Designing an antibody Fv against an ESAT-6-like protein from Streptomycetaceae

Target sequence: MAQGQFTMTAQEMLAFAKQIEEAIGKIEAERTKLISTVSGITGGWQGQAASAYTTLQNRVNEDIAKLKESLTAIKHAIELTTKHYASTEEEQKAMFSSAQG

Starting design, with the heavy (VH) and light (VL) chains each numbered sequentially: VH: EVQLQESGPSLVKPSQTLSLTCSVTGDSKTIYLLSWIRKFPGNKLEYMGYIDDDGDTFYHPSLKSRISITRDTSKNQYYLQLNSVTTEDTATYYCASGTLSVWGAGTTVTVSS VL: DIVLTQSPATLSVTPGDSVSLSCRASQSINRYLHWYQQKSHESPRLLIKYASELASGIPSRFSGSGSGTDFTLSINSVETEDFGMYFCQQSQPYPFTFGGGTKLEIK

Nothing here comes from measurement; every structure and outcome is a computed prediction.

Problem: How does heavy Y32G + heavy F58L compare with the starting design?

Solution: It ranks far worse, with no reliable binding pose. Heavy Y32 originally covers target G25, K26 and A29, and heavy F58 rests on target S36 and T37. Removing both rings probably sacrifices too much contact surface.

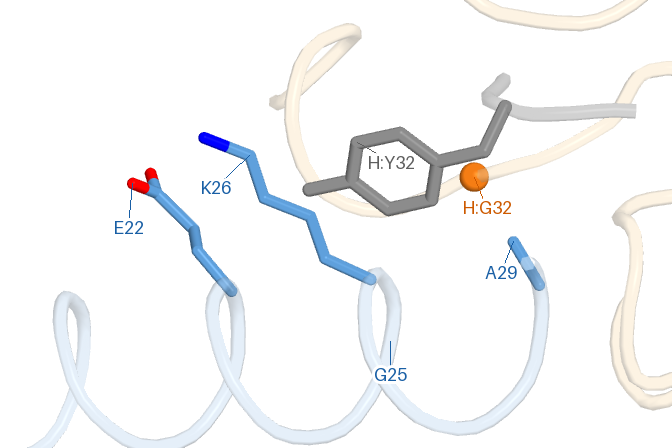
Heavy Y32G with target E22, G25, K26 and A29 (old side chain gray, new orange, target blue). In every panel, a dashed line is a polar contact in that particular model; the text counts only contacts that most of the models share.

Problem: What does heavy Y50F + light Y94M do to the starting design?

Solution: The pair is predicted to strengthen binding and becomes the current lead. Heavy F50 still lies against target T32 and S36, and light M94 against target I35 and S36. Hydrogen bonds to target S36 and S39 disappear, suggesting that nonpolar contact suffices here.

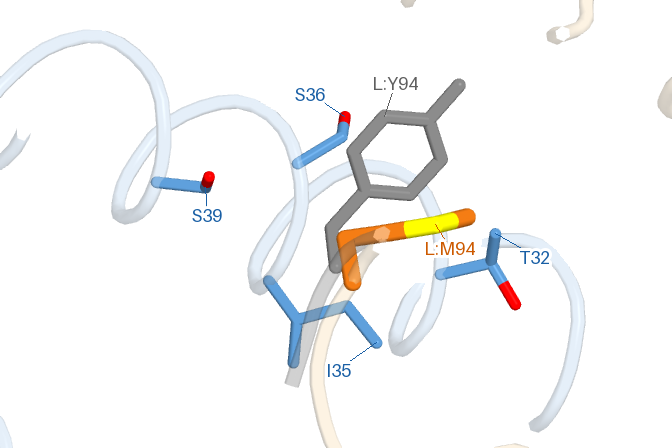
Light Y94M with target T32, I35, S36 and S39.

Problem: How does heavy F50W + light M94L compare with the current lead?

Solution: The predicted effect is negative. Tryptophan also reaches target K33 and leucine keeps methionine's contacts, but heavy F58 leaves target S36 and light S91 loses a hydrogen bond to target R31. The bigger ring may displace its neighbors.

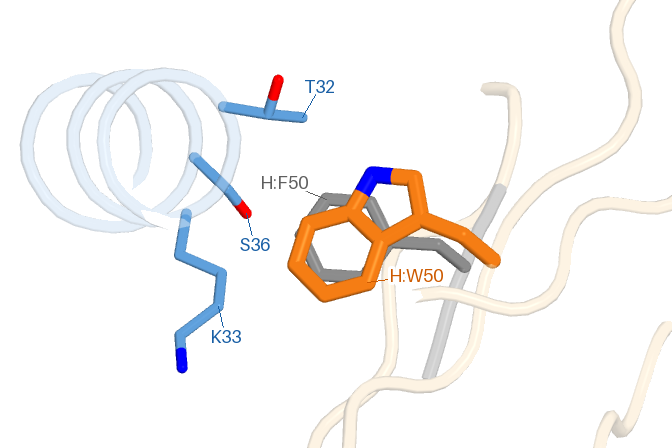
Heavy F50W with target T32, K33 and S36.

Problem: What happens with heavy L33Y + light Y32L + light E53D + light F96T?

Solution: This candidate is computed to be highly unfavorable and has no trustworthy pose. In the lead, heavy L33 and light F96 meet at target T32, while light Y32 spans target R31, N61 and A65. Resizing them together plausibly spoils the fit.

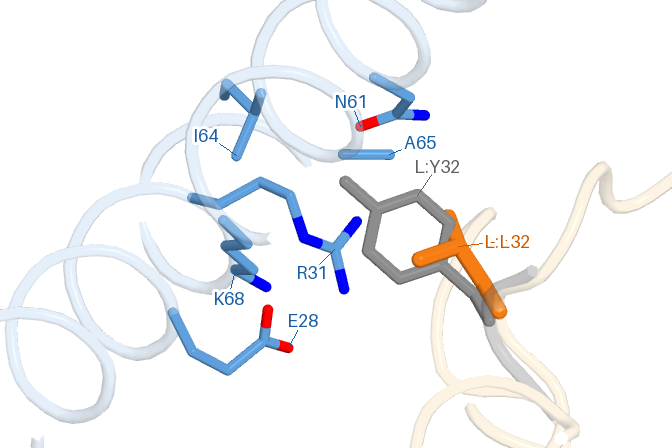
Light Y32L, overlaid on the earlier pose, with target E28, R31, N61, I64, A65 and K68.

Problem: How does heavy Y32K + heavy T99Y + light Y50N + light M94N fare?

Solution: It ranks much worse, and its placement is uncertain. Polar side chains replace those covering target G25, K68 and I35, and a bulky ring replaces threonine beside target E28. No single swap can be blamed.

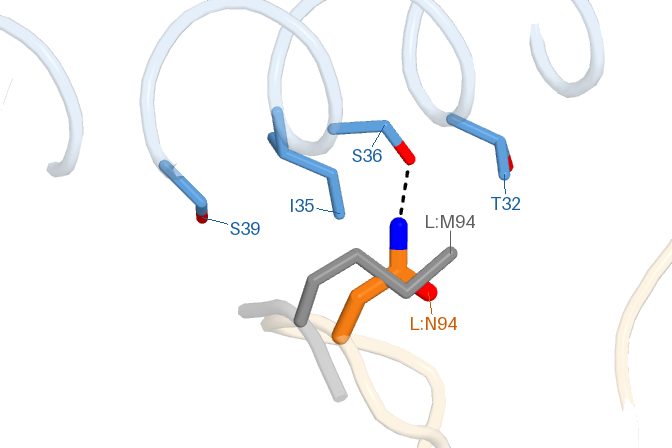
Light M94N with target T32, I35, S36 and S39.

Problem: What is the effect of heavy D52W + heavy D53S + light Y32D + light P93A?

Solution: These swaps are predicted to weaken binding greatly. Heavy W52 adds contacts, but heavy S53 cannot keep the salt bridge to target K33. Light D32 pairs with target R31, yet abandons the tyrosine's packing and backbone hydrogen bonds at target N61 and A65. Charge pairing seems a poor substitute.

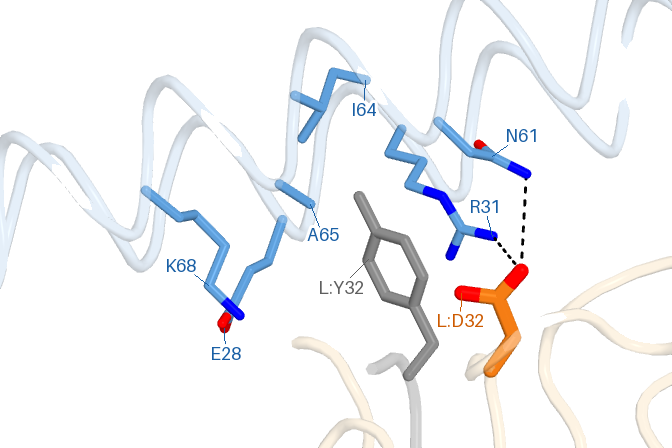
Light Y32D with target E28, R31, N61, I64, A65 and K68.

Problem: How does heavy D54E + heavy F58Y + light N30Q + light P93Q compare?

Solution: The predicted effect is positive, making this the current lead. Light N30 only grazes the target, whereas the longer glutamine hydrogen bonds to target N58 and E62, reaching the backbone. That may explain the gain, though no candidate isolates it. Heavy Y58 stays on target S36, light Q93 remains peripheral, and heavy E54 gives up a salt bridge to target K33.

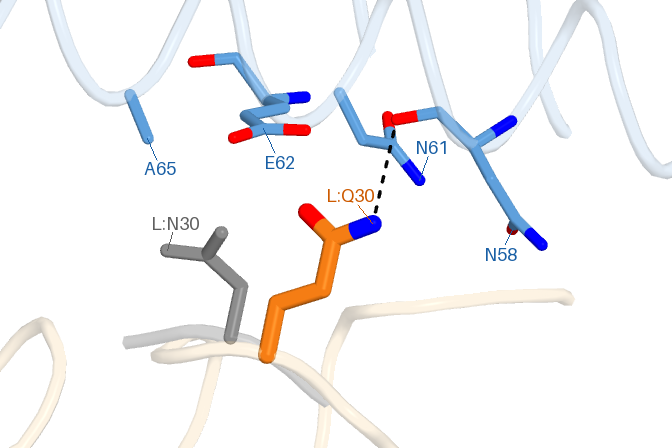
Light N30Q with target N58, N61, E62 and A65.

Problem: What follows from heavy D53S + light Y32N?

Solution: The candidate ranks far below the current lead. Heavy S53 lets go of target K33, and light N32 hydrogen bonds to target R31 but no longer holds target N61 or A65. Either loss could be responsible.

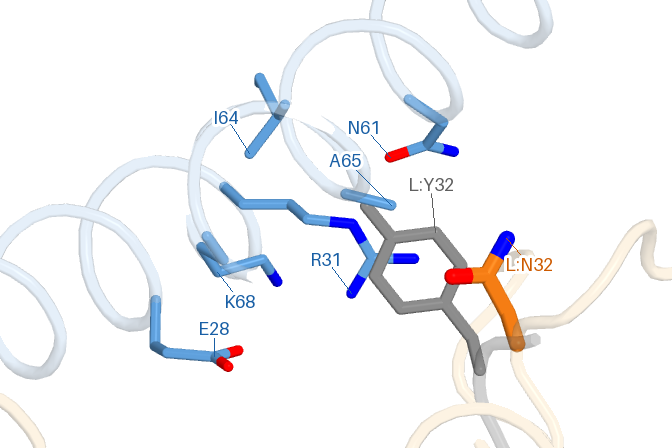
Light Y32N with target E28, R31, N61, I64, A65 and K68.

Problem: How does heavy D52N + heavy Y58F + light R31L + light Y32R fare?

Solution: A large weakening of binding is predicted. Light R32 pairs with target E28 but brings positive charge close to target R31, probably a repulsive arrangement. Light L31 forfeits the salt bridge to target E69, and both heavy N52 and heavy D53 loosen their hold on target K33.

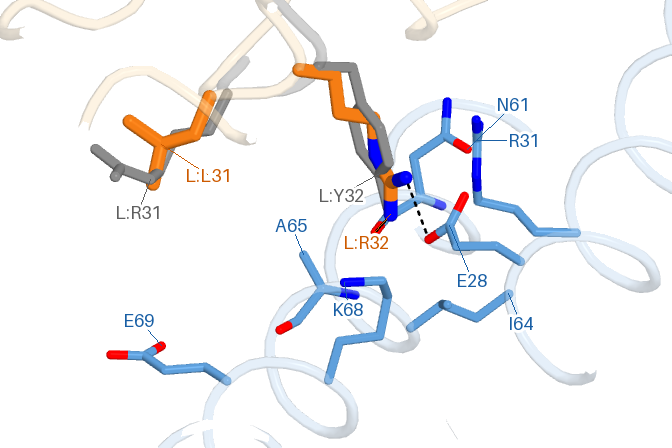
Light Y32R + light R31L with target E28, R31, N61, I64, A65, K68 and E69.

Problem: What does heavy D27E + light Y32L do?

Solution: It is computed to be unfavorable, although heavy E27 gains a salt bridge to target K18. Light L32 retains only packing against target N61. Lacking tyrosine's reach and hydroxyl, it loses the backbone hydrogen bonds, which likely outweighs that gain.

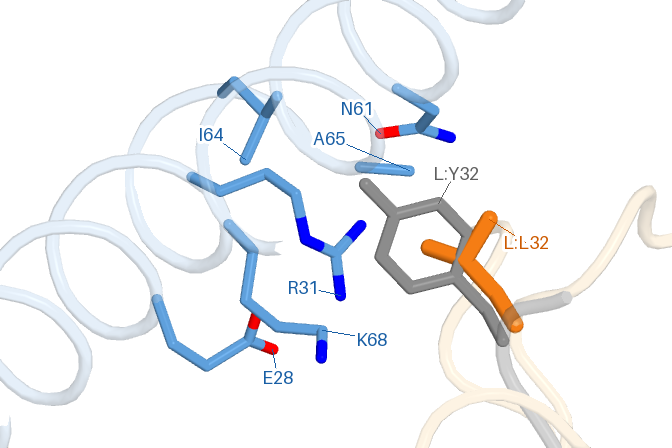
Light Y32L with target E28, R31, N61, I64, A65 and K68.

Problem: How does heavy Y58D + light Q93N compare?

Solution: The ranking hardly moves, so the lead stays. New hydrogen bonds join heavy D58 to target S36 and light N93 to target Q57. Light Q30 loses its bond to target E62 and light F96 leaves target I35, perhaps cancelling the benefit.

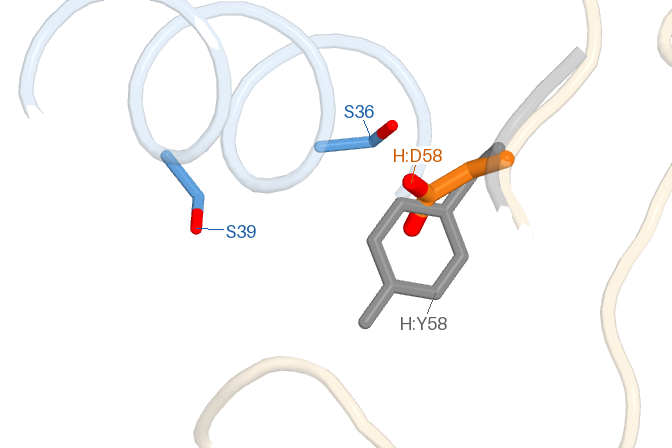
Heavy Y58D with target S36 and S39.

Problem: What is the effect of heavy F50L + heavy T99I?

Solution: The predicted effect is neutral. Heavy I99 sits against target E28 as threonine does, while heavy L50 only brushes target T32 and S36. Close ring contact there appears dispensable.

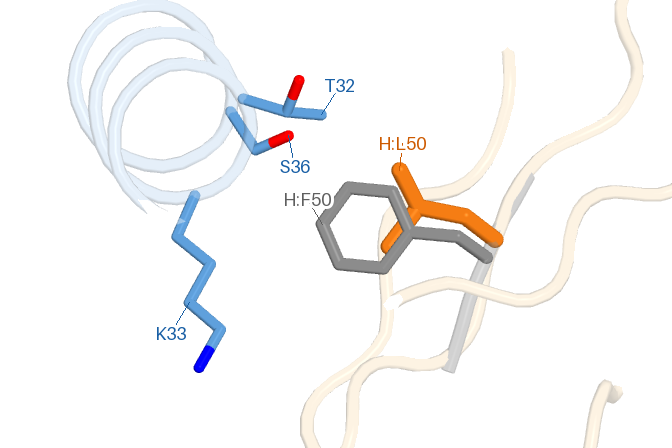
Heavy F50L with target T32, K33 and S36.

Problem: How does heavy S28V + heavy F50Y + heavy T99S + light Q92N fare?

Solution: It ranks about level with the lead. Heavy Y50 regains its hydrogen bond to target S36, heavy S99 recedes from target E28, and heavy V28 stays clear of the target. The shorter light N92 loses side-chain bonds to target N58 and N61 but keeps its backbone bond.

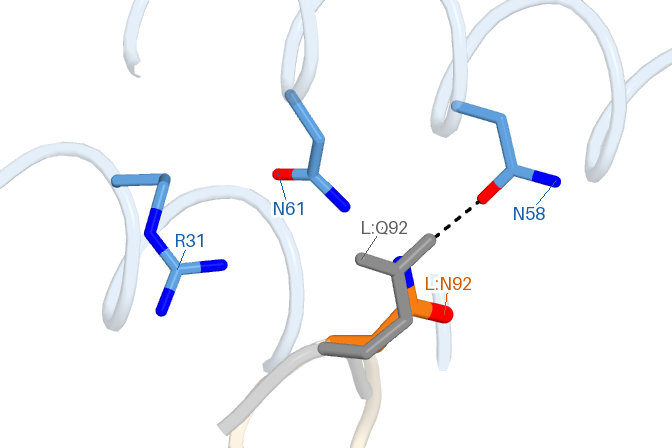
Light Q92N with target R31, N58 and N61.

Problem: What happens with heavy D27E + heavy T30Y + heavy Y32D + light M94N?

Solution: Binding is predicted to weaken. Heavy D32 keeps target A29 but uncovers target G25 and K26, while heavy E27 and Y30 contribute little contact. Light N94 trades packing against target S36 for a hydrogen bond. Lost nonpolar coverage is a likely cause.

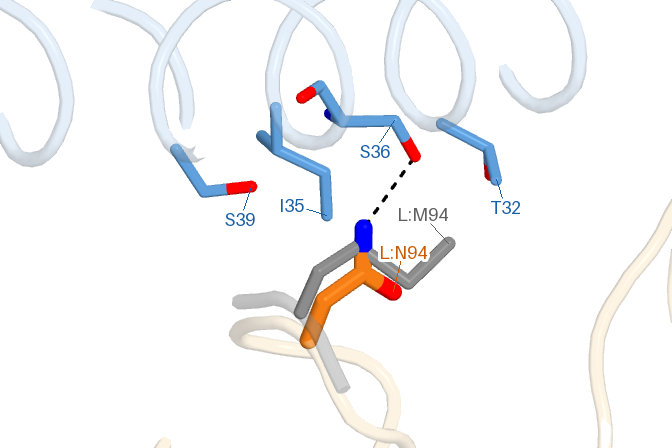
Light M94N with target T32, I35, S36 and S39.

Problem: How does heavy Y58L + heavy T99H compare?

Solution: It ranks worse, even though heavy L58 adds contact with target T32 and heavy H99 extends to target G25 and A29. Heavy Y32 and L33 both leave target A29, so histidine may be crowding them out.

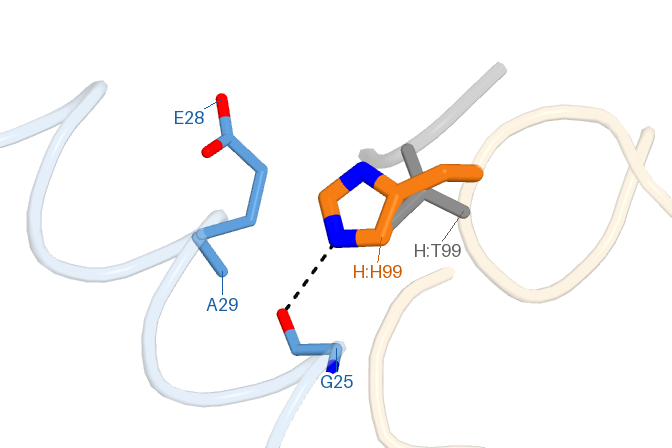
Heavy T99H with target G25, E28 and A29.

Problem: What does heavy Y32F + light Y50F do?

Solution: Predicted binding is essentially unchanged. Heavy F32 keeps the same contacts, and light F50 lies against target E28 and K68 without the former hydrogen bonds. Neither hydroxyl seems necessary.

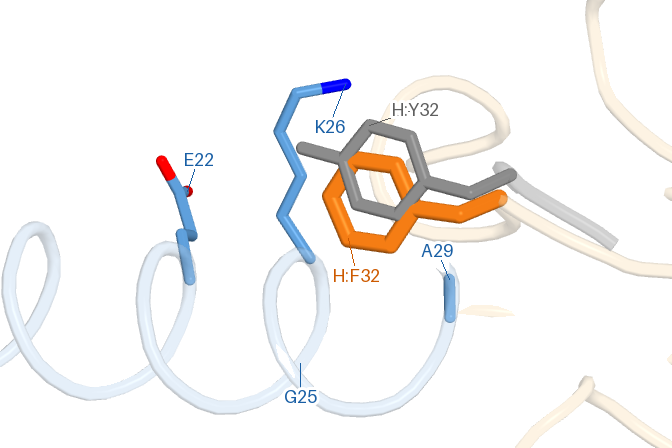
Heavy Y32F with target E22, G25, K26 and A29.

Problem: How does heavy D27W + light K49W + light E53S + light Q92N fare?

Solution: The combination is computed to be unfavorable. Light W49, in the framework, reaches target K68 and T72, but heavy W27 only skims target K18. Light N92, Q30 and Y50 lose hydrogen bonds to target N58, E62 and E28, respectively. The added bulk may disturb these polar contacts.

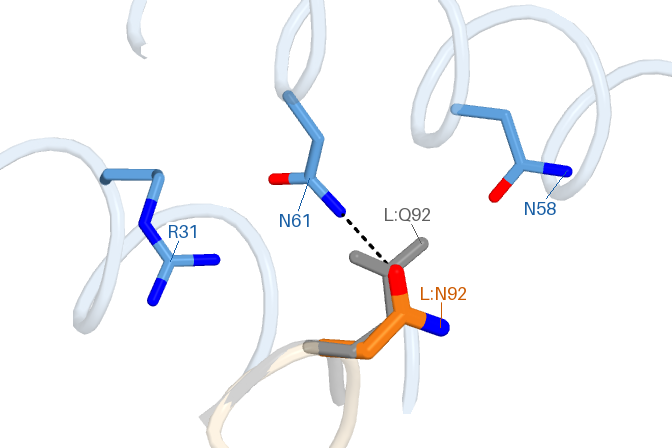
Light Q92N with target R31, N58 and N61.

Problem: What is the effect of heavy D27N + heavy Y32L?

Solution: Little change is predicted, and the lead stands. Heavy N27 removes a negative charge near target E22, while heavy L32 loses target G25 but still covers target K26 and A29. A sizable nonpolar side chain apparently suffices.

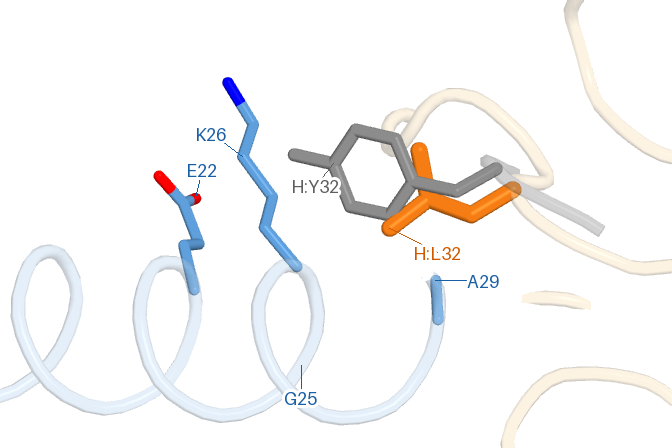
Heavy Y32L with target E22, G25, K26 and A29.

The best design carries heavy Y50F + heavy D54E + heavy F58Y + light N30Q + light P93Q + light Y94M. It ranks far better than the start, with moderate confidence in its predicted interface.

Final sequence: VH: EVQLQESGPSLVKPSQTLSLTCSVTGDSKTIYLLSWIRKFPGNKLEYMGFIDDEGDTYYHPSLKSRISITRDTSKNQYYLQLNSVTTEDTATYYCASGTLSVWGAGTTVTVSS VL: DIVLTQSPATLSVTPGDSVSLSCRASQSIQRYLHWYQQKSHESPRLLIKYASELASGIPSRFSGSGSGTDFTLSINSVETEDFGMYFCQQSQQMPFTFGGGTKLEIK

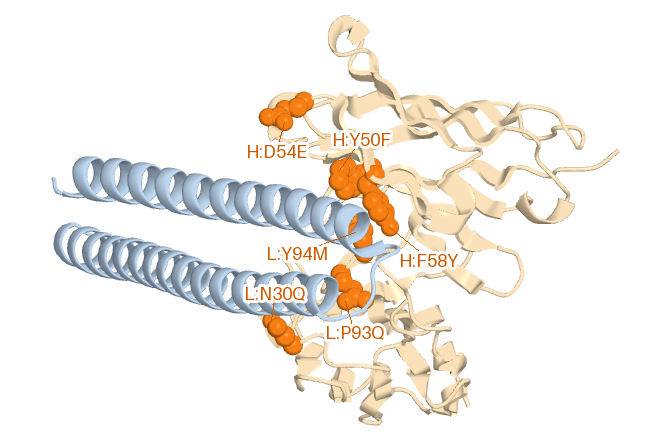
The final complex, with the target pale blue, the binder pale orange and side chains differing from the start as orange spheres.

The predictions favor keeping tyrosine at light 32, where it packs against target R31, N61 and A65 and hydrogen bonds to the helix backbone. Every candidate replacing it ranks worse, though always alongside other swaps. Nearby, they favor glutamine at light 30 and the hydrogen bonds of light S91 and Q92.

On the target helix running from G25 to S36, the predictions favor largely nonpolar coverage: tyrosine, phenylalanine or leucine at heavy 32 and 50, methionine at light 94, and the original heavy L33 and light F96. Salt bridges from heavy D53 to target K33 and from light R31 to target E69 appear worth keeping, as does a ring at light 50 against target K68.

Since the swaps come in groups, the warnings are inferences. Avoid glycine or charge at heavy 32, asparagine at light 94, tryptophan at heavy 50 and rings at heavy 99, and be wary of new contacts that displace existing ones.